Changing a minibinder against a DUF5615 family PIN-like protein

The target is a DUF5615 family PIN-like protein from a Chloroflexota bacterium.

Target sequence: MASAAPHLYIALYTDEDVYGVVAEQIRANGYDALSVFEAQKMGLEDYEQLEFAIAQERAILTHNMGDFERLHKQYQSERKQHFGIVVAPQWEIGVIIKRVLNMLDRVDAEQMKNQYHHLGEFK

Starting binder: MQEVIEGFIRKLFEAVGNFDRFESSPSREELIEKYREEIAYLKELIAESEDLLKNAPMTPEERETLESLLRRAKMQKNFYEKLLRELLAQ

The two are predicted to dock like this:
Amino acid sequence: MASAAPHLYIALYTDEDVYGVVAEQIRANGYDALSVFEAQKMGLEDYEQLEFAIAQERAILTHNMGDFERLHKQYQSERKQHFGIVVAPQWEIGVIIKRVLNMLDRVDAEQMKNQYHHLGEFK
Amino acid sequence: MQEVIEGFIRKLFEAVGNFDRFESSPSREELIEKYREEIAYLKELIAESEDLLKNAPMTPEERETLESLLRRAKMQKNFYEKLLRELLAQ
Repeated sequence: MASAAPHLYIALYTDEDVYGVVAEQIRANGYDALSVFEAQKMGLEDYEQLEFAIAQERAILTHNMGDFERLHKQYQSERKQHFGIVVAPQWEIGVIIKRVLNMLDRVDAEQMKNQYHHLGEFK
Repeated sequence: MQEVIEGFIRKLFEAVGNFDRFESSPSREELIEKYREEIAYLKELIAESEDLLKNAPMTPEERETLESLLRRAKMQKNFYEKLLRELLAQ
């Protein structure tokens, strides 16, 4: 991964289990978001999705909390970098969108690097 | 009174929505000046936002919107300040 100038705002990537409309609504609010469906990356293993998000310099949003917590801990122990992992239960879609927008105007891309957050933190 | 709040929210939304790193600037000196100008402008908007939040009546929806945009403006100002510091250290 080539070193690039830091970005201010988190760029988001939504995993297969997140409804595609989430990325659409985040973009409608002026942020950068990409879904697995738009990227044509459906069917990848979780580590492959995380690696794709890293290649895109994006934080990943997923409902698969257990597997991504394990991946986060593995990346920490191996001193591997990522641009953020955000997990959430399968809440009502409006709640998800609201919490993501709250996160995006509170946490910048540098603060999100290598972090693991539960979306519930952003009420 | 409400037209003042709505007008300011629109102004602030445009300011934060047109975020630019100015990396296409022709010279180091021009880039420094652009960051200083943006920081000064954002400081003015932040100060007015904080004054309105403290002193002006507004709907809960207007308050939430203004608070969100204020956070964005602060993020942008801090980022320009970081870029300016790095540029001046060269």

Every structure here, and every gain, loss or unchanged result, is a computational estimate rather than a measurement.

The first round puts isoleucine in place of the binder's Lys82, in helix 3, and the modelled interaction gets much weaker. The variant has no reliably predicted binding mode. Lys82 makes no lasting contact with the target, so the contacts don't explain this, and the starting binder remains the working design.

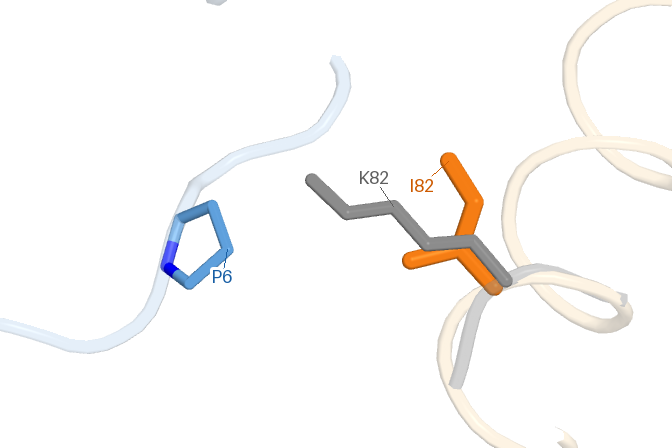
Isoleucine at binder position 82 near target Pro6, overlaid on the earlier pose, with the old side chain gray, the new one orange and target residues blue. Throughout, dashed lines are the polar contacts of just the one model drawn; the description keeps to bonds found in a majority of the models.

Round two brings isoleucine in place of the loop residue Phe19 and histidine in place of Arg71 in helix 3. The modelled interaction weakens sharply, leaving the pose uncertain. Phe19 normally rests on target Leu8, while Arg71 forms a salt bridge with target Asp105, despite the like charge of target Arg106 nearby. Isoleucine lacks the flat ring and histidine is short and mostly uncharged, so either could be responsible.

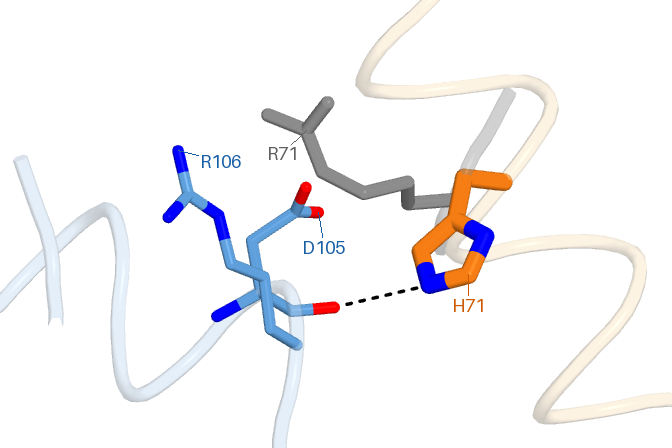
Histidine replacing Arg71, with target Asp105 and Arg106.

With tyrosine in place of Ser68 and threonine in place of Arg71, the modelled interaction is again far weaker. Both original helix 3 residues engage target Asp105, the serine through a hydrogen bond, and the variant finds no convincing pose. Threonine cannot form the salt bridge and tyrosine may crowd the site, but the two effects can't be separated.

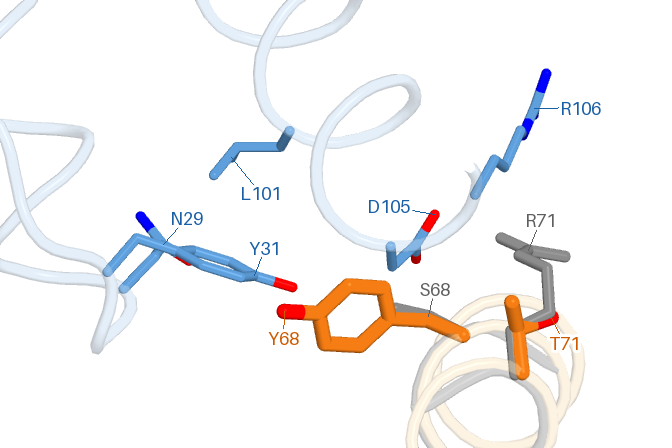
Tyr68 and Thr71 overlaid on the earlier pose, near target Tyr31, Asp105 and Arg106.

Next comes lysine in place of Glu64, also in helix 3, which greatly weakens the modelled interaction. The glutamate forms a salt bridge with target Lys98. Reversing its charge presumably turns attraction into repulsion, and the binder can no longer be placed reliably.

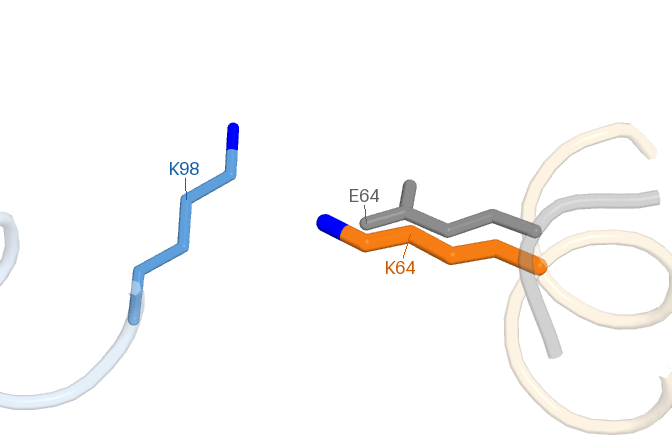
Lysine replacing Glu64, with target Lys98.

Round five tries lysine in place of both Arg71 and Arg72. The modelled interaction becomes much weaker, with no dependable pose. Besides Arg71's salt bridge, this pair supplies Arg72's packing and hydrogen bonding to target Tyr31. Charge is preserved, so at least one position probably needs arginine's reach or its flat, hydrogen-bonding guanidinium group.

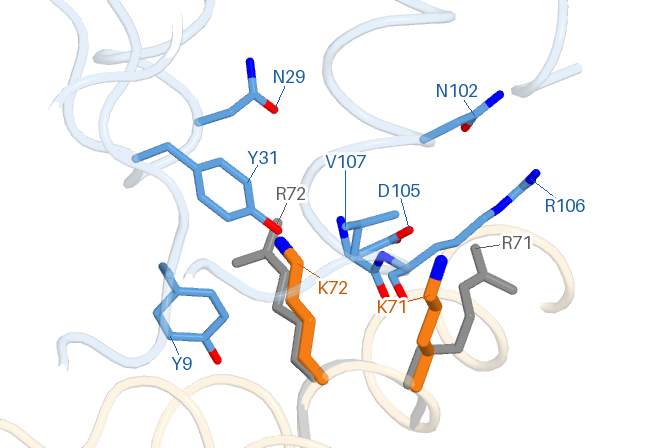
Lys71 and Lys72 overlaid on the earlier pose, near target Tyr31, Asp105 and Arg106.

Tyrosine in place of Arg21, in the loop after helix 1, makes the modelled interaction far weaker. The arginine hydrogen bonds to the backbone of target Pro6. In this design tyrosine apparently can't make up for that bond, though the pose is too uncertain to show why.

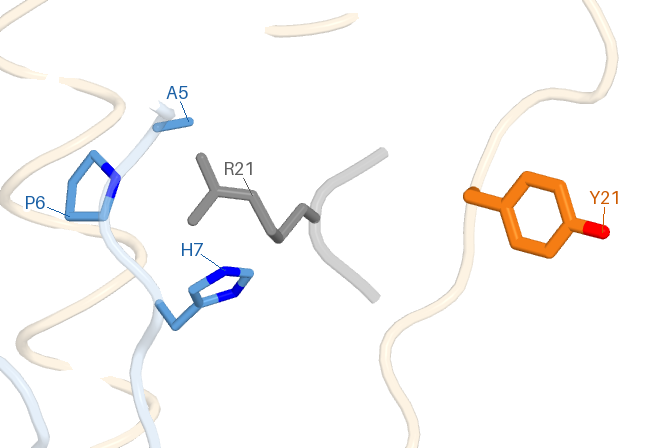
Tyr21 overlaid on the earlier pose, beside target Ala5, Pro6 and His7.

Round seven pairs tyrosine in place of Arg21 with alanine in place of Glu33, and the modelled interaction weakens greatly. Glu33, in helix 2, has no regular contact with the target. The pose is again unresolved, and the change at 21 has already been enough to do that alone.

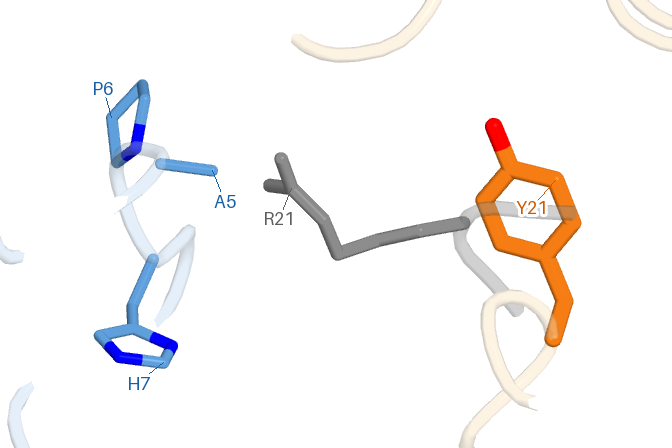
Tyr21 of the double variant overlaid on the earlier pose, beside target Ala5, Pro6 and His7.

Isoleucine in place of Met58, together with histidine in place of Arg72, gives a much weaker modelled interaction and no trustworthy pose. Met58 is a loop residue that doesn't steadily touch the target. Suspicion falls on the shorter histidine, which may not reach target Tyr31 as arginine does, although it isn't tested alone.

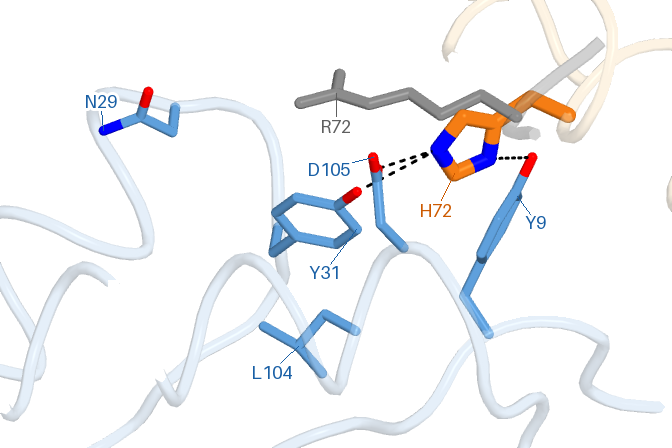
Histidine replacing Arg72, with target Tyr9, Asn29, Tyr31 and Asp105.

In round nine, phenylalanine goes in place of Gln76 in helix 3, and the modelled interaction gets far weaker. Glutamine lies against target Leu8 and hydrogen bonds to target Tyr9. The variant has no clear binding mode, perhaps because a rigid ring is too bulky here.

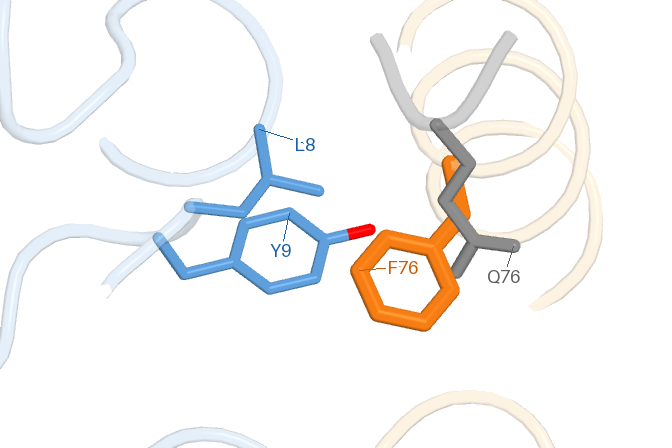
Phenylalanine replacing Gln76, with target Leu8 and Tyr9.

Alanine in place of Gln76 and tyrosine in place of Phe79 leave the modelled interaction about the same. Alanine only grazes target Leu8 and Tyr9, while Tyr79, further along helix 3, keeps phenylalanine's packing on target Pro6 and Leu8. The backbone of binder Val16 gains a hydrogen bond to Tyr9. Glutamine's own bond thus seems dispensable in this combination, but neither change is kept.

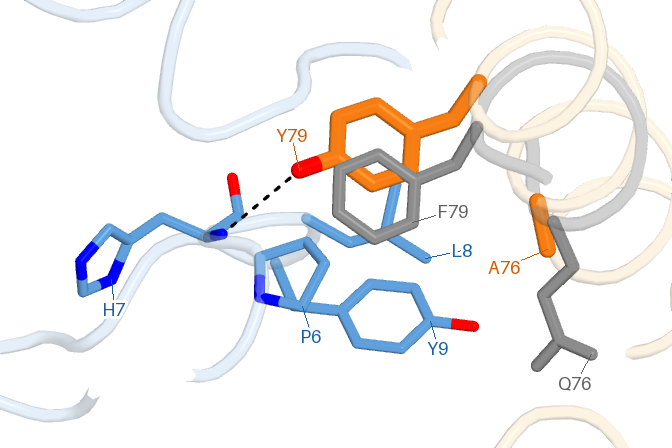
Ala76 and Tyr79, with target Pro6, His7, Leu8 and Tyr9.

Round eleven combines valine in place of Gly17 with tyrosine in place of Phe79, and the modelled interaction gets stronger. Glycine made no steady contact from helix 1, whereas valine packs against target Gly30, whose lack of a side chain presumably leaves room. Tyr79 retains the ring's packing and adds a hydrogen bond to the backbone of target Pro6. Binder Phe19 also gains packing on target Tyr9, and Arg21 on target His7. Neither change can take sole credit, and both enter the working design.

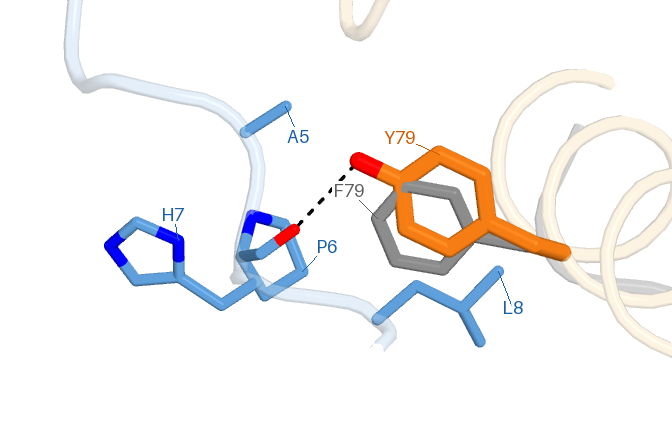
Tyrosine replacing Phe79, with target Ala5, Pro6, His7 and Leu8.

Glycine in place of Ser68 leaves the modelled interaction essentially unchanged. The hydrogen bond to target Asp105 gives way to a glancing contact, so it seems to contribute little, perhaps because the binder's arginines still engage that aspartate. Serine stays.

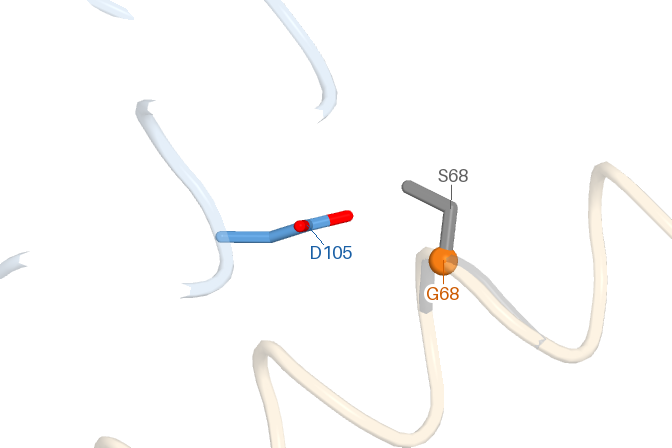
Glycine replacing Ser68, with target Asp105.

With isoleucine in place of Met75 and tryptophan in place of Tyr79, the modelled interaction weakens drastically and the pose becomes unreliable. Met75 reaches from helix 3 to target Leu8, Tyr9, Asp105 and Asp108, a span that a shorter, branched side chain may not cover. Tryptophan is larger than tyrosine and lacks the hydroxyl suited to the Pro6 backbone. Either could do the damage.

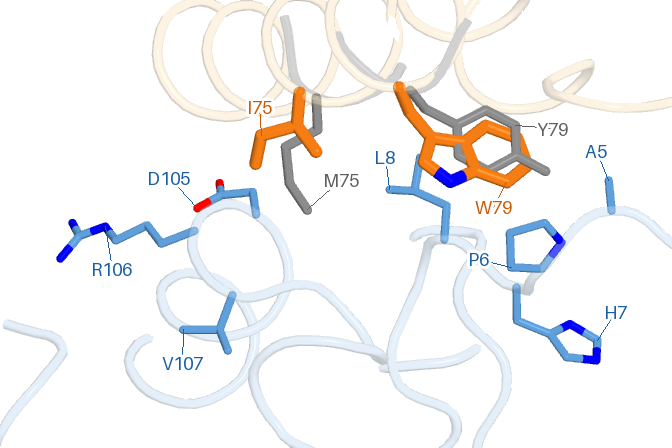
Ile75 and Trp79 overlaid on the earlier pose, near target Pro6, Leu8 and Asp105.

Round fourteen puts leucine in place of Arg72, and the modelled interaction is far weaker. In the working design this arginine hydrogen bonds to target Tyr31 and the backbone of target Asn29, packs against Tyr31 and Asp105, and bonds through its own backbone to target Tyr9. Leucine's side chain can't hydrogen bond, and no credible pose emerges. Like the lysine and histidine variants, this suggests a need for arginine itself.

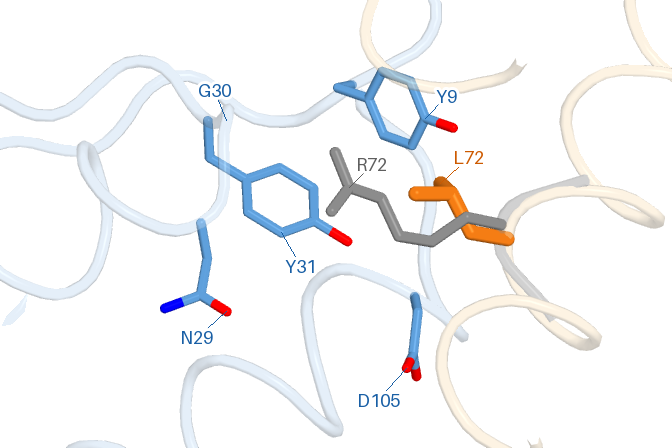
Leu72 overlaid on the earlier pose, near target Tyr9, Asn29, Tyr31 and Asp105.

Tyrosine in place of Arg21, now alongside Val17 and Tyr79, strengthens the modelled interaction. Arginine here had been hydrogen bonding to target His7 and the Ala5 backbone, and packing on His7. Tyrosine lies against His7 and Leu8 and hydrogen bonds to the backbone of Leu8 and Tyr9. Binder Glu23 picks up a hydrogen bond to His7 and binder Leu83 settles against Ala5, while Gln76 loses its packing on Leu8 and Tyr79 its packing on Pro6. The same change was very costly in the starting binder, so Val17, Tyr79 or both probably position the loop to accept the ring. Tyr21 joins the working design.

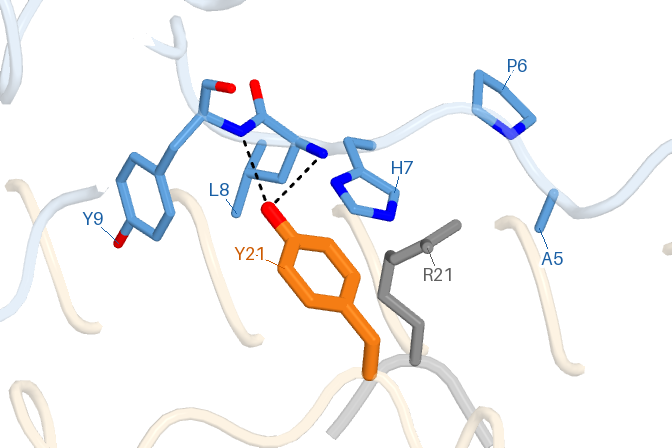
Tyrosine replacing Arg21, with target Ala5, Pro6, His7, Leu8 and Tyr9.

Glycine in place of Ser24 and tyrosine in place of Pro26 make little difference to the modelled interaction. Neither loop position holds a contact with the target before or after, although binder Glu23 now packs on target His7. The pair is not carried forward.

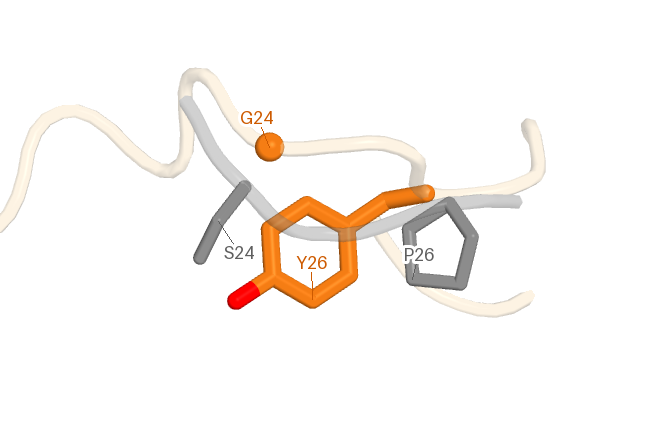
Gly24 and Tyr26, with no target residue near enough to draw.

Round seventeen has serine in place of Thr65 and alanine in place of Leu87, and the modelled interaction gets much weaker, with no well-defined pose. Neither helix 3 residue consistently touches the target, so the contacts offer no explanation.

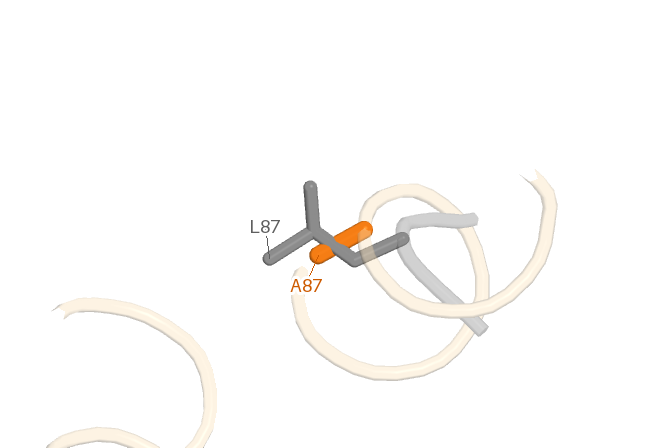
Ala87 overlaid on the earlier pose, with no target residue near enough to draw.

With alanine in place of Gly7 and serine in place of Asn18, the modelled interaction holds roughly level. These helix 1 positions make no steady target contact in either form, and the working design stays as it is.

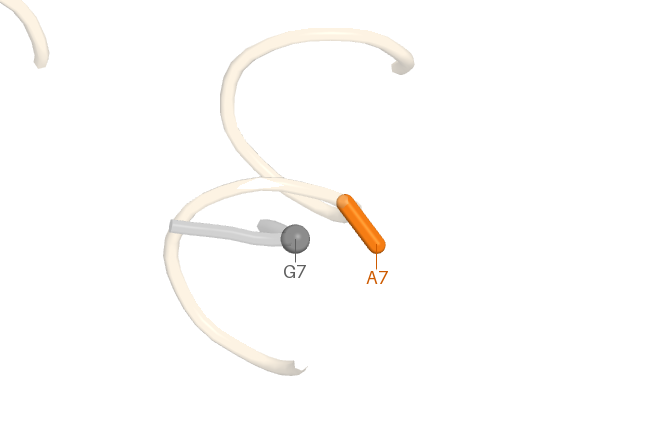
Alanine replacing Gly7, with no target residue near enough to draw.

The best design overall comes from round fifteen and carries Val17, Tyr21 and Tyr79. Its modelled interaction is far stronger than the starting binder's, and its interface is predicted with confidence.

Final binder: MQEVIEGFIRKLFEAVVNFDYFESSPSREELIEKYREEIAYLKELIAESEDLLKNAPMTPEERETLESLLRRAKMQKNYYEKLLRELLAQ

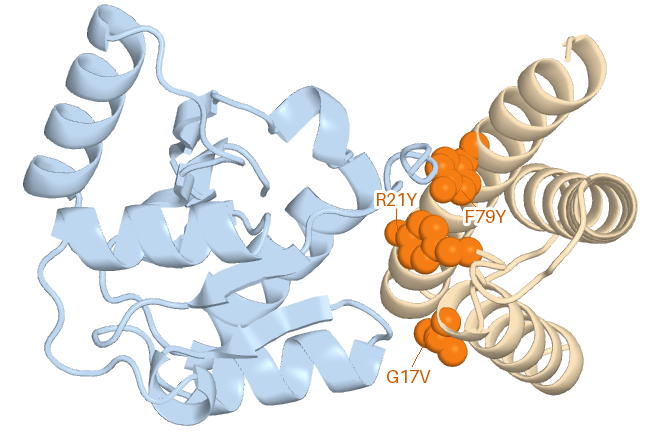
The final complex, with the target pale blue, the binder pale orange and side chains that differ from the start as orange spheres.

The predictions favor a binder that covers the target's Ala5 to Tyr9 stretch with aromatic rings while hydrogen bonding to its backbone. That means phenylalanine at binder position 19 and tyrosines at 21 and 79, with a small hydrophobic valine at 17 against target Gly30. Tyr21 is favored only in the company of Val17 and Tyr79. Along helix 3, they favor an acid at 64 for target Lys98, arginine at 71 for Asp105, arginine at 72 for Asn29 and Tyr31, and a flexible methionine at 75 spanning Leu8 to Asp108, though the changes at 19, 71 and 75 are only tested in pairs.

They disfavor reversing the charge at 64, replacing the arginines and putting a bulky ring at 76. Position 68 tolerates glycine, and 76 tolerates alanine alongside Tyr79. Residues without target contacts aren't automatically free to change, since isoleucine at 82 and the paired changes at 65 and 87 both greatly weaken the modelled interaction.